Designing a nanobody against PuuR

A glycine, with no side chain to shield its backbone, sits in an exposed loop on the target, the HTH-type transcriptional regulator PuuR from Planctomycetaceae. All structures and binding outcomes here come from computation, not experiment.

Target sequence: MTTIEEKFGKIVRQLREQQGHSQEGFASLAGVHRTYMSSIERGKVQVSIHVAQKLADALGMPLSKVFAQLEKLP

Starting nanobody: QVQLVESGGGSVQAGGSLRLSCAASGQFAVVLLMGWFRQAPGKEREGVAALRIYQGSTYYADSVKGRFTVSLDNAKNTVYLQMNSLKPEDTALYYCAADFRKSASENRPESYKYWGQGTQVTVSA

Co-folded model of the target and the binder:
């Protein structure tokens, strides 16, 4: 069963790639370390609400819309 | 990828109104900016109006301020351009465009990645 961390990481990665950001460039934009960004996208860490908001801000999307995309995953 | 389909163009007499629609399909969630452009024969494509999808802020060219209104129907993923008090100078091919970068400029056509096919608006004197 896919964990919520894996789903969140997958959606953040998909949205980032659709917007044309590199992982490192996106990490800089979001204000997180690139190694942490890698772990987030692979679903290897539990992400705080604060960090999730920073990621949504970097995407230019409300956090609610990021989660709406996540909820469309099987 | 995002597909854009314009509709609502046509012929109208000066002083009339038209409403253009731009229906978006595909990965609309990542679209941050939608804009309307127009191109008259022999002229360069110019920005008319734009909407920042999530912030709600709008841009209008000086030549259309007070006459044109851009709006969004979130349920239908459709952006509208309400054009009132139309003038013969508004005659052009109107394009819908979209982009997914925060840094995209509202009125520059090179800032937009996705484009519709265009819909003709003709305003008779």

Numbering runs sequentially along each chain, not by an antibody scheme. That glycine, Gly60, meets the binder's Leu32 (CDR1) and Lys102 (CDR3). Elsewhere, the binder's CDR1 and CDR3 lie against the target helix bearing Leu15, Gln18 and Gln19, while Tyr54 (CDR2) rests on the target's Met61, Pro62 and Lys65. Every replacement is made in the working design, the best binder so far.

Problem: After changing phenylalanine 100 to methionine and arginine 101 to lysine, how does the binder compare with the start?

Solution: It is predicted to bind better and becomes the working design. Met100 keeps phenylalanine's contacts with the target's Gln18 and Gln19 and adds a backbone hydrogen bond to Gln19. Lys101 settles against Gln19, which arginine only grazed. Slimmer side chains may let CDR3 sit closer.

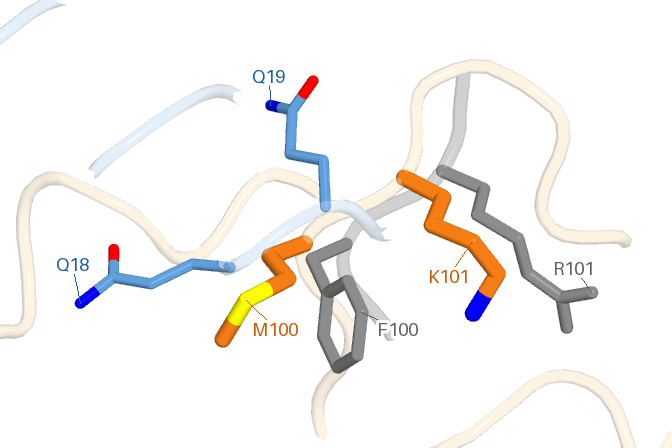
Phenylalanine 100 to methionine and arginine 101 to lysine near Gln18 and Gln19, with old side chains gray, new ones orange and target residues blue. Dashes in these pictures mark polar contacts in a single prediction; only those that persist from model to model count as bonds in the text.

Problem: How do leucine 32 to asparagine and serine 103 to glutamate affect the favorability of binding?

Solution: Predicted favorability goes up, and both are kept. Asn32 still touches the target's Gly60, but its amide also hydrogen-bonds to the backbone of Leu59, which leucine's side chain cannot do. Glu103 brushes the target's His21 and Leu29, where serine had no steady contact. The binder's Val30 gains a backbone hydrogen bond to Gln19, though Gln27 loses hydrogen bonds it had acquired in the previous trial.

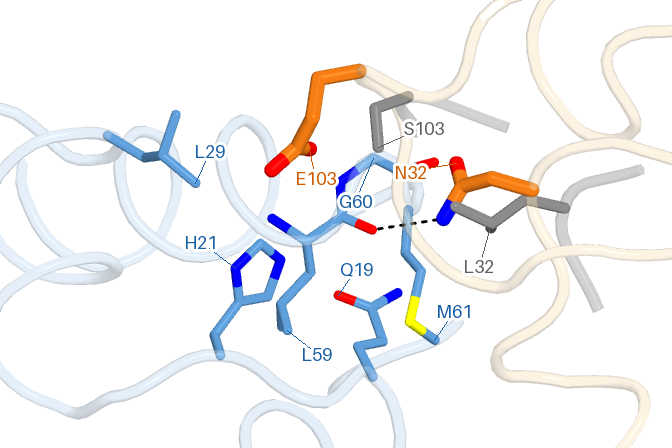
Leucine 32 to asparagine and serine 103 to glutamate near His21, Leu29, Leu59 and Gly60.

Problem: With valine 30 to isoleucine and lysine 102 to threonine, does the variant retain, exceed or fall short of the working design's binding?

Solution: It falls far short in the prediction, with no reliable placement on the target. Val30 lay against the target's Leu15, and Lys102 hydrogen-bonded to the backbone of Asp57. Threonine is probably too short for that bond, but either replacement could be responsible.

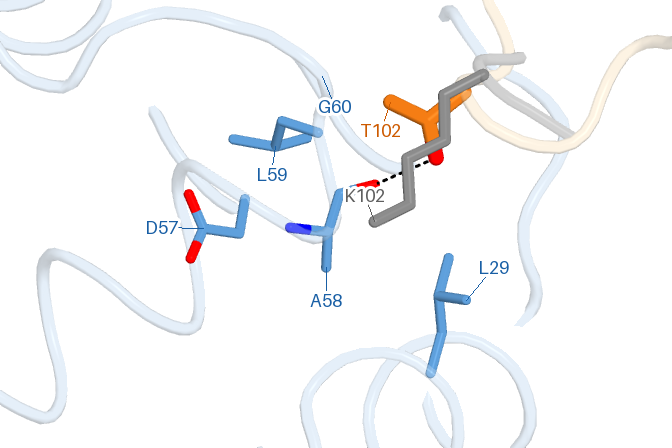
Lysine 102 to threonine near Asp57, Ala58 and Gly60.

Problem: Can aspartate 99 to glutamate and asparagine 107 to aspartate be regarded as beneficial?

Solution: Yes, modelled binding improves, and both carry forward. Neither CDR3 position touches the target steadily before or after, so contacts do not explain the gain.

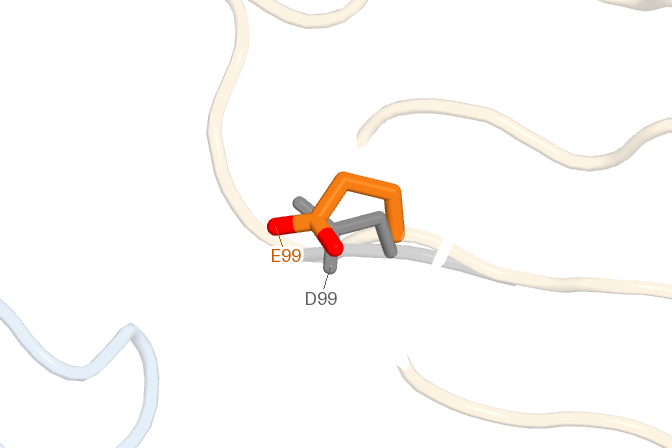
Aspartate 99 to glutamate, with no target residue close enough to draw.

Problem: What do glutamine 27 to methionine, alanine 29 to glycine, tyrosine 54 to leucine and lysine 102 to arginine do to affinity?

Solution: They lower predicted affinity sharply, leaving the binder's position uncertain. Gln27 touched the target's Gln18, Ala29 grazed Met61 and Gln69, and Lys102 bonded to Asp57. Losing the broad Tyr54 ring over Met61, Pro62 and Lys65 is one plausible cause among several.

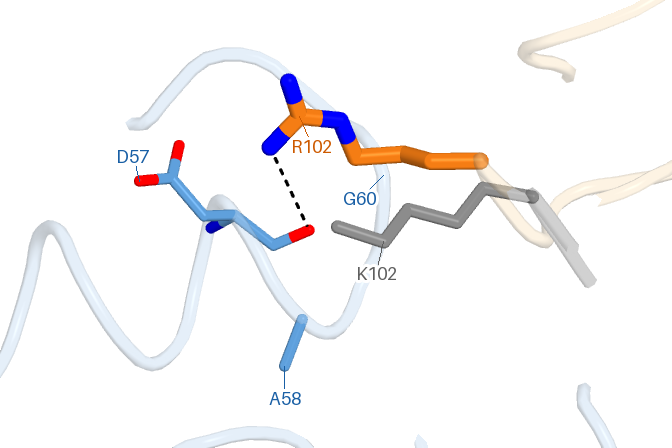
Lysine 102 to arginine near Asp57, Ala58 and Gly60.

Problem: Following alanine 29 to valine, valine 30 to leucine, glutamate 99 to threonine and glutamate 103 to threonine, how does the binder compare?

Solution: It is predicted to bind far worse, and no dependable complex emerges. The replacements add bulk beside the target's Leu15, Gln18 and Gln69 while removing negative charge from CDR3, and those effects cannot be separated.

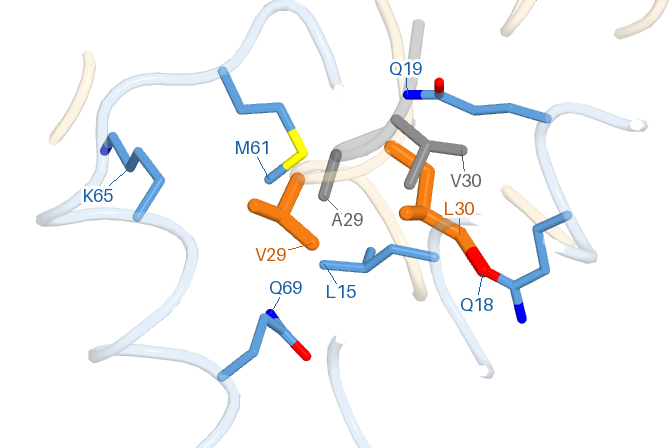
Valine 30 to leucine and alanine 29 to valine near Leu15, Gln18, Gln19 and Gln69.

Problem: What happens to the favorability of binding with valine 30 to leucine and lysine 102 to glutamine?

Solution: Computed favorability drops steeply, so the pair is set aside. Leu30 keeps valine's contacts with the target's Gln18 and Gln19 but loses Leu15. Gln102 lies against Leu59 and Gly60 without lysine's bond to Asp57. New hydrogen bonds from the binder's Lys101 to the Gly20 backbone and from Glu103 to His21 apparently do not compensate.

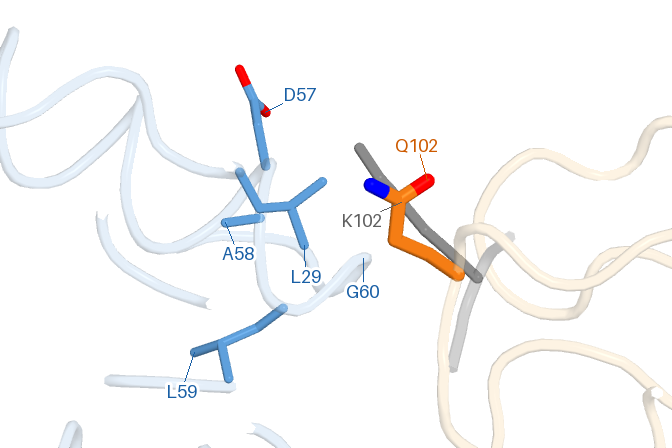
Lysine 102 to glutamine near Asp57, Leu59 and Gly60.

Problem: Does a variant with alanine 29 to phenylalanine, valine 30 to leucine, leucine 33 to isoleucine and lysine 102 to glutamine match, exceed or trail the working design?

Solution: It exceeds it in predicted binding, and all four are adopted. Leu30 and Gln102 behave much as in the previous trial, and the bonds to the target's Gly20 and His21 reappear. The difference comes from Phe29, Ile33 or both. Phe29 lays its ring against the target's Gln69, which alanine hardly reached. Position 33 has no steady contact either way, but could influence the shape of CDR1.

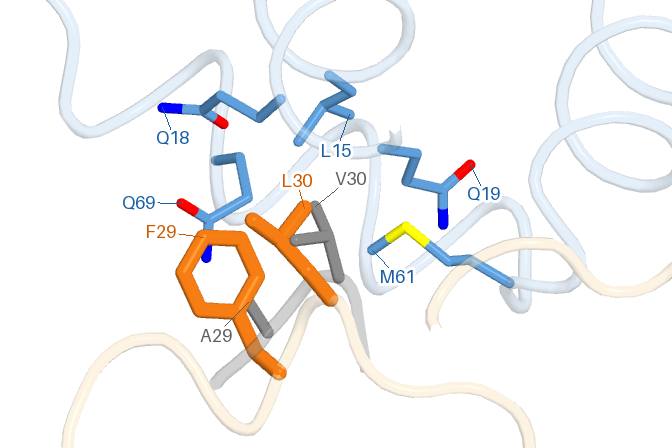
Valine 30 to leucine and alanine 29 to phenylalanine near Leu15, Gln18, Gln19 and Gln69.

Problem: Do phenylalanine 29 to tryptophan and glutamate 103 to arginine help engage the target?

Solution: No, they are predicted to be very detrimental, with no trustworthy binding arrangement. Tryptophan may be too large for the space by the target's Gln69. Arginine reverses the charge of a side chain that hydrogen-bonded to His21 and rested on Leu29.

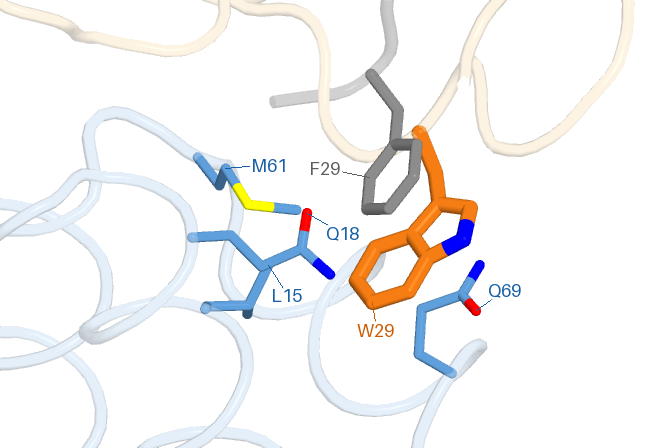
Phenylalanine 29 to tryptophan near Leu15, Met61 and Gln69.

Problem: How does affinity respond to leucine 30 to isoleucine, tyrosine 54 to arginine, glutamine 55 to aspartate and lysine 101 to serine?

Solution: Expected affinity falls greatly, and the binder cannot be placed reliably. All three CDR loops change, disturbing residues that met the target's Gln18, Pro62 and His21. Serine lacks lysine's reach, and aspartate brings charge near Gly60, which Gln55 only skimmed. No single cause stands out.

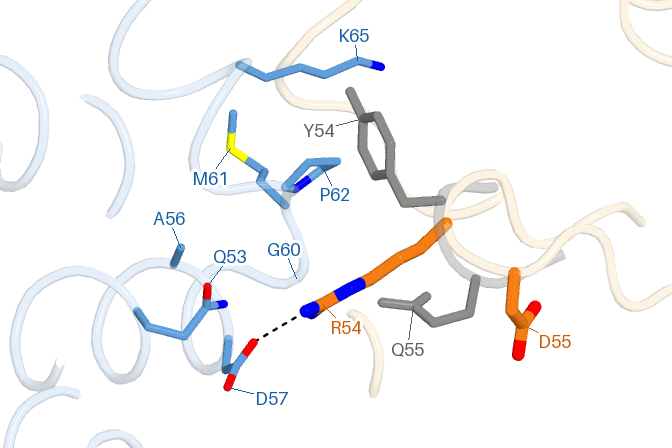
Tyrosine 54 to arginine and glutamine 55 to aspartate near Asp57, Gly60, Pro62 and Lys65.

Problem: How does the binder fare after leucine 30 to alanine and asparagine 32 to aspartate?

Solution: Its modelled binding is far worse, without a convincing fit. Alanine offers less surface to the target's Gln18. Aspartate resembles asparagine in shape but cannot donate a side-chain hydrogen bond, which could matter if Asn32 bonds to the carbonyl of the target's Leu59.

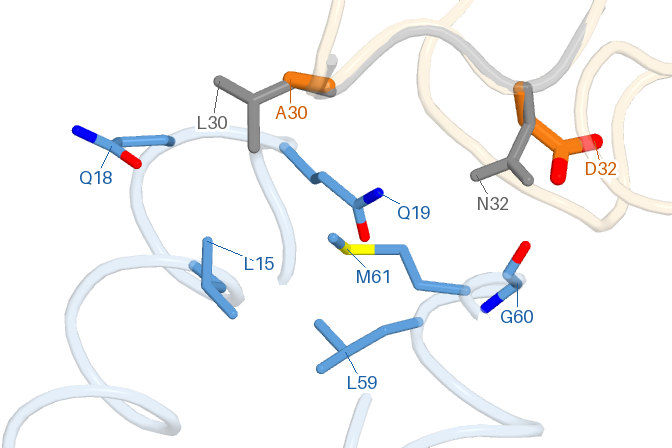
Leucine 30 to alanine and asparagine 32 to aspartate, overlaid on the earlier design's pose near Gln18, Gln19, Leu59 and Gly60.

Problem: Is binding more or less favorable with phenylalanine 29 to alanine, glutamate 99 to aspartate, methionine 100 to phenylalanine and glutamate 103 to threonine?

Solution: It is computed to be much less favorable, and the complex is poorly defined. The first three restore starting residues, removing the ring on the target's Gln69 and the methionine on Gln19. Threonine may also be too short to reach His21.

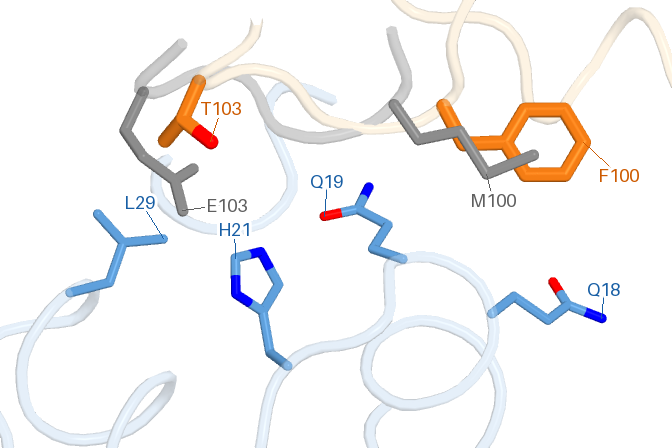
Methionine 100 to phenylalanine and glutamate 103 to threonine near Gln19, His21 and Leu29.

Problem: With glutamine 27 to histidine and glutamine 102 to valine, is binding retained, exceeded or weakened?

Solution: Predicted binding is roughly retained, and the working design stays. His27 skims the target's Gln18 as glutamine did, Val102 keeps the Gly60 contact, and the binder's Phe29 now also touches Leu15. Position 102 apparently need not be polar in this setting.

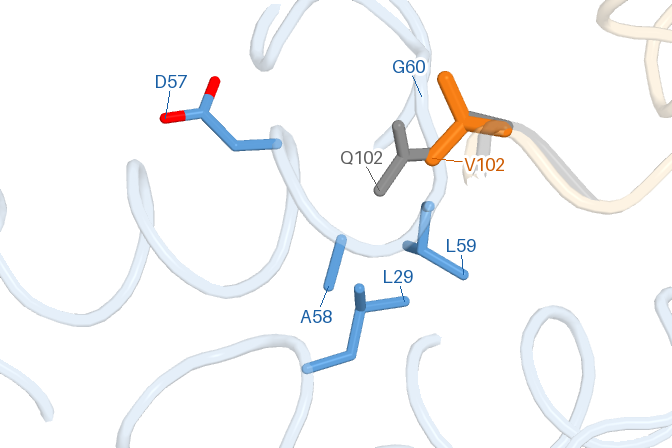
Glutamine 102 to valine near Leu59 and Gly60.

Problem: Are phenylalanine 29 to tyrosine and lysine 101 to glutamine beneficial?

Solution: No, predicted binding is worse. Tyr29 still meets the target's Gln69. Gln101 keeps the Gly20 hydrogen bond and the His21 contact, and adds a bond to the Gln19 backbone. These contacts do not explain the decline; the added hydroxyl or lost charge might.

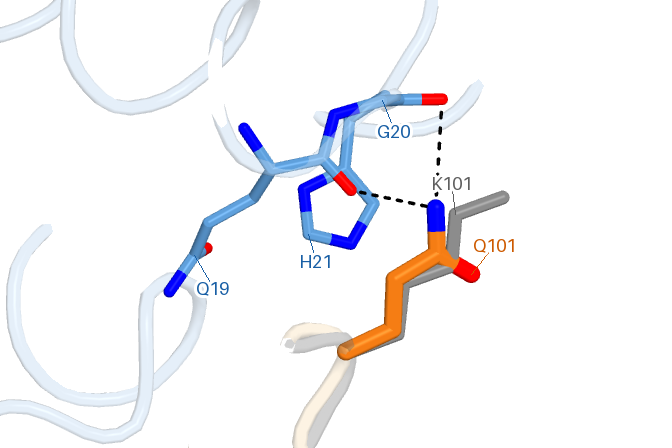
Lysine 101 to glutamine near Gln19, Gly20 and His21.

Problem: What effect do leucine 30 to methionine and tyrosine 54 to arginine have on affinity?

Solution: They lower predicted affinity markedly. Met30 touches the target's Leu15 and Gln19 but gives up Gln18 and the backbone bond to Gln19. Arg54 leaves Met61, Pro62 and Lys65 to lie by Gly60 and form a salt bridge with Asp57. The binder's Gln27 and Gln102 gain hydrogen bonds too, yet these exposed polar contacts seem a poor trade for those lost.

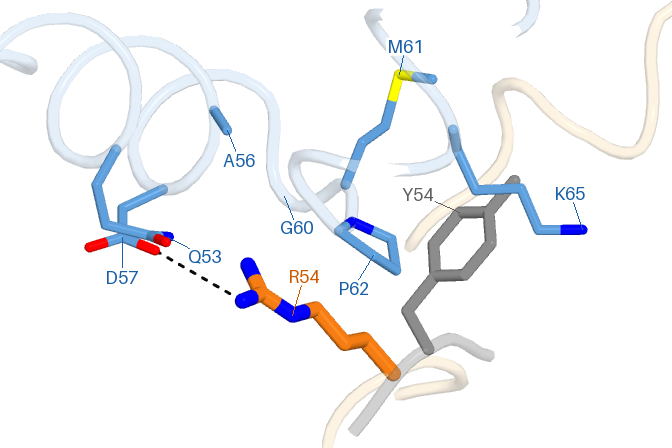
Tyrosine 54 to arginine near Asp57, Gly60, Met61, Pro62 and Lys65.

Problem: Following asparagine 32 to serine and glutamate 103 to phenylalanine, how does the binder compare with the working design?

Solution: It is predicted to bind far worse, with no credible position on the target. Serine may not reach the target's Leu59 backbone, and phenylalanine cannot reproduce glutamate's hydrogen bond to His21.

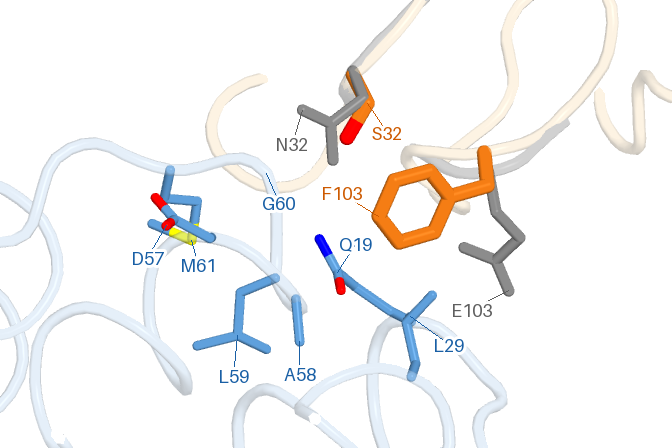
Glutamate 103 to phenylalanine and asparagine 32 to serine, overlaid on the earlier design's pose near Leu29, Leu59 and Gly60.

The best design overall comes from trial 8 and includes the replacements from trials 1, 2 and 4. Its modelled interface is confident, and its predicted binding is far better than at the start.

Final nanobody: QVQLVESGGGSVQAGGSLRLSCAASGQFFLVNIMGWFRQAPGKEREGVAALRIYQGSTYYADSVKGRFTVSLDNAKNTVYLQMNSLKPEDTALYYCAAEMKQEASEDRPESYKYWGQGTQVTVSA

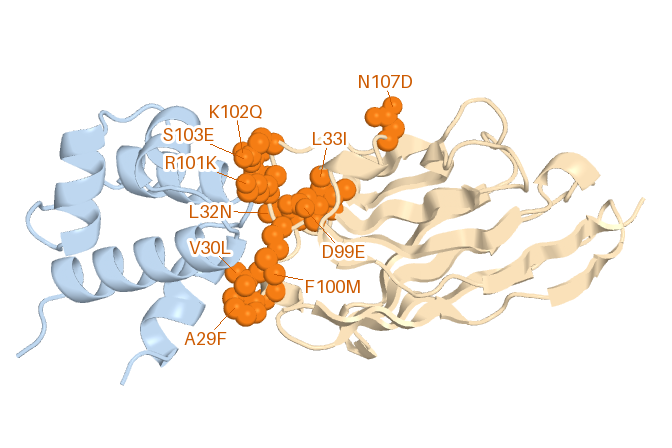
The final complex, with the target pale blue, the binder pale orange and side chains that differ from the start as orange spheres.

The predictions favor a binder that combines packing with hydrogen bonds to the target's exposed backbone. In CDR1, that means phenylalanine at 29 against the target's Gln69, leucine at 30 against Gln18 alongside Phe29 and Ile33, and an amide at 32 for the Leu59 backbone. In CDR2, it means the Tyr54 ring over Met61, Pro62 and Lys65. In CDR3, it means flexible methionine at 100 on Gln19, lysine at 101 along Gly20 and His21, and glutamate at 103 bonding to His21. Position 102 covers Gly60 with either glutamine or valine.

The predictions disfavor variants that replace Tyr54, Asn32 or Glu103, shorten Lys101, or enlarge the ring at 29. Because replacements always came in groups, these are inferences about individual positions, and extra hydrogen bonds alone do not ensure better predicted binding.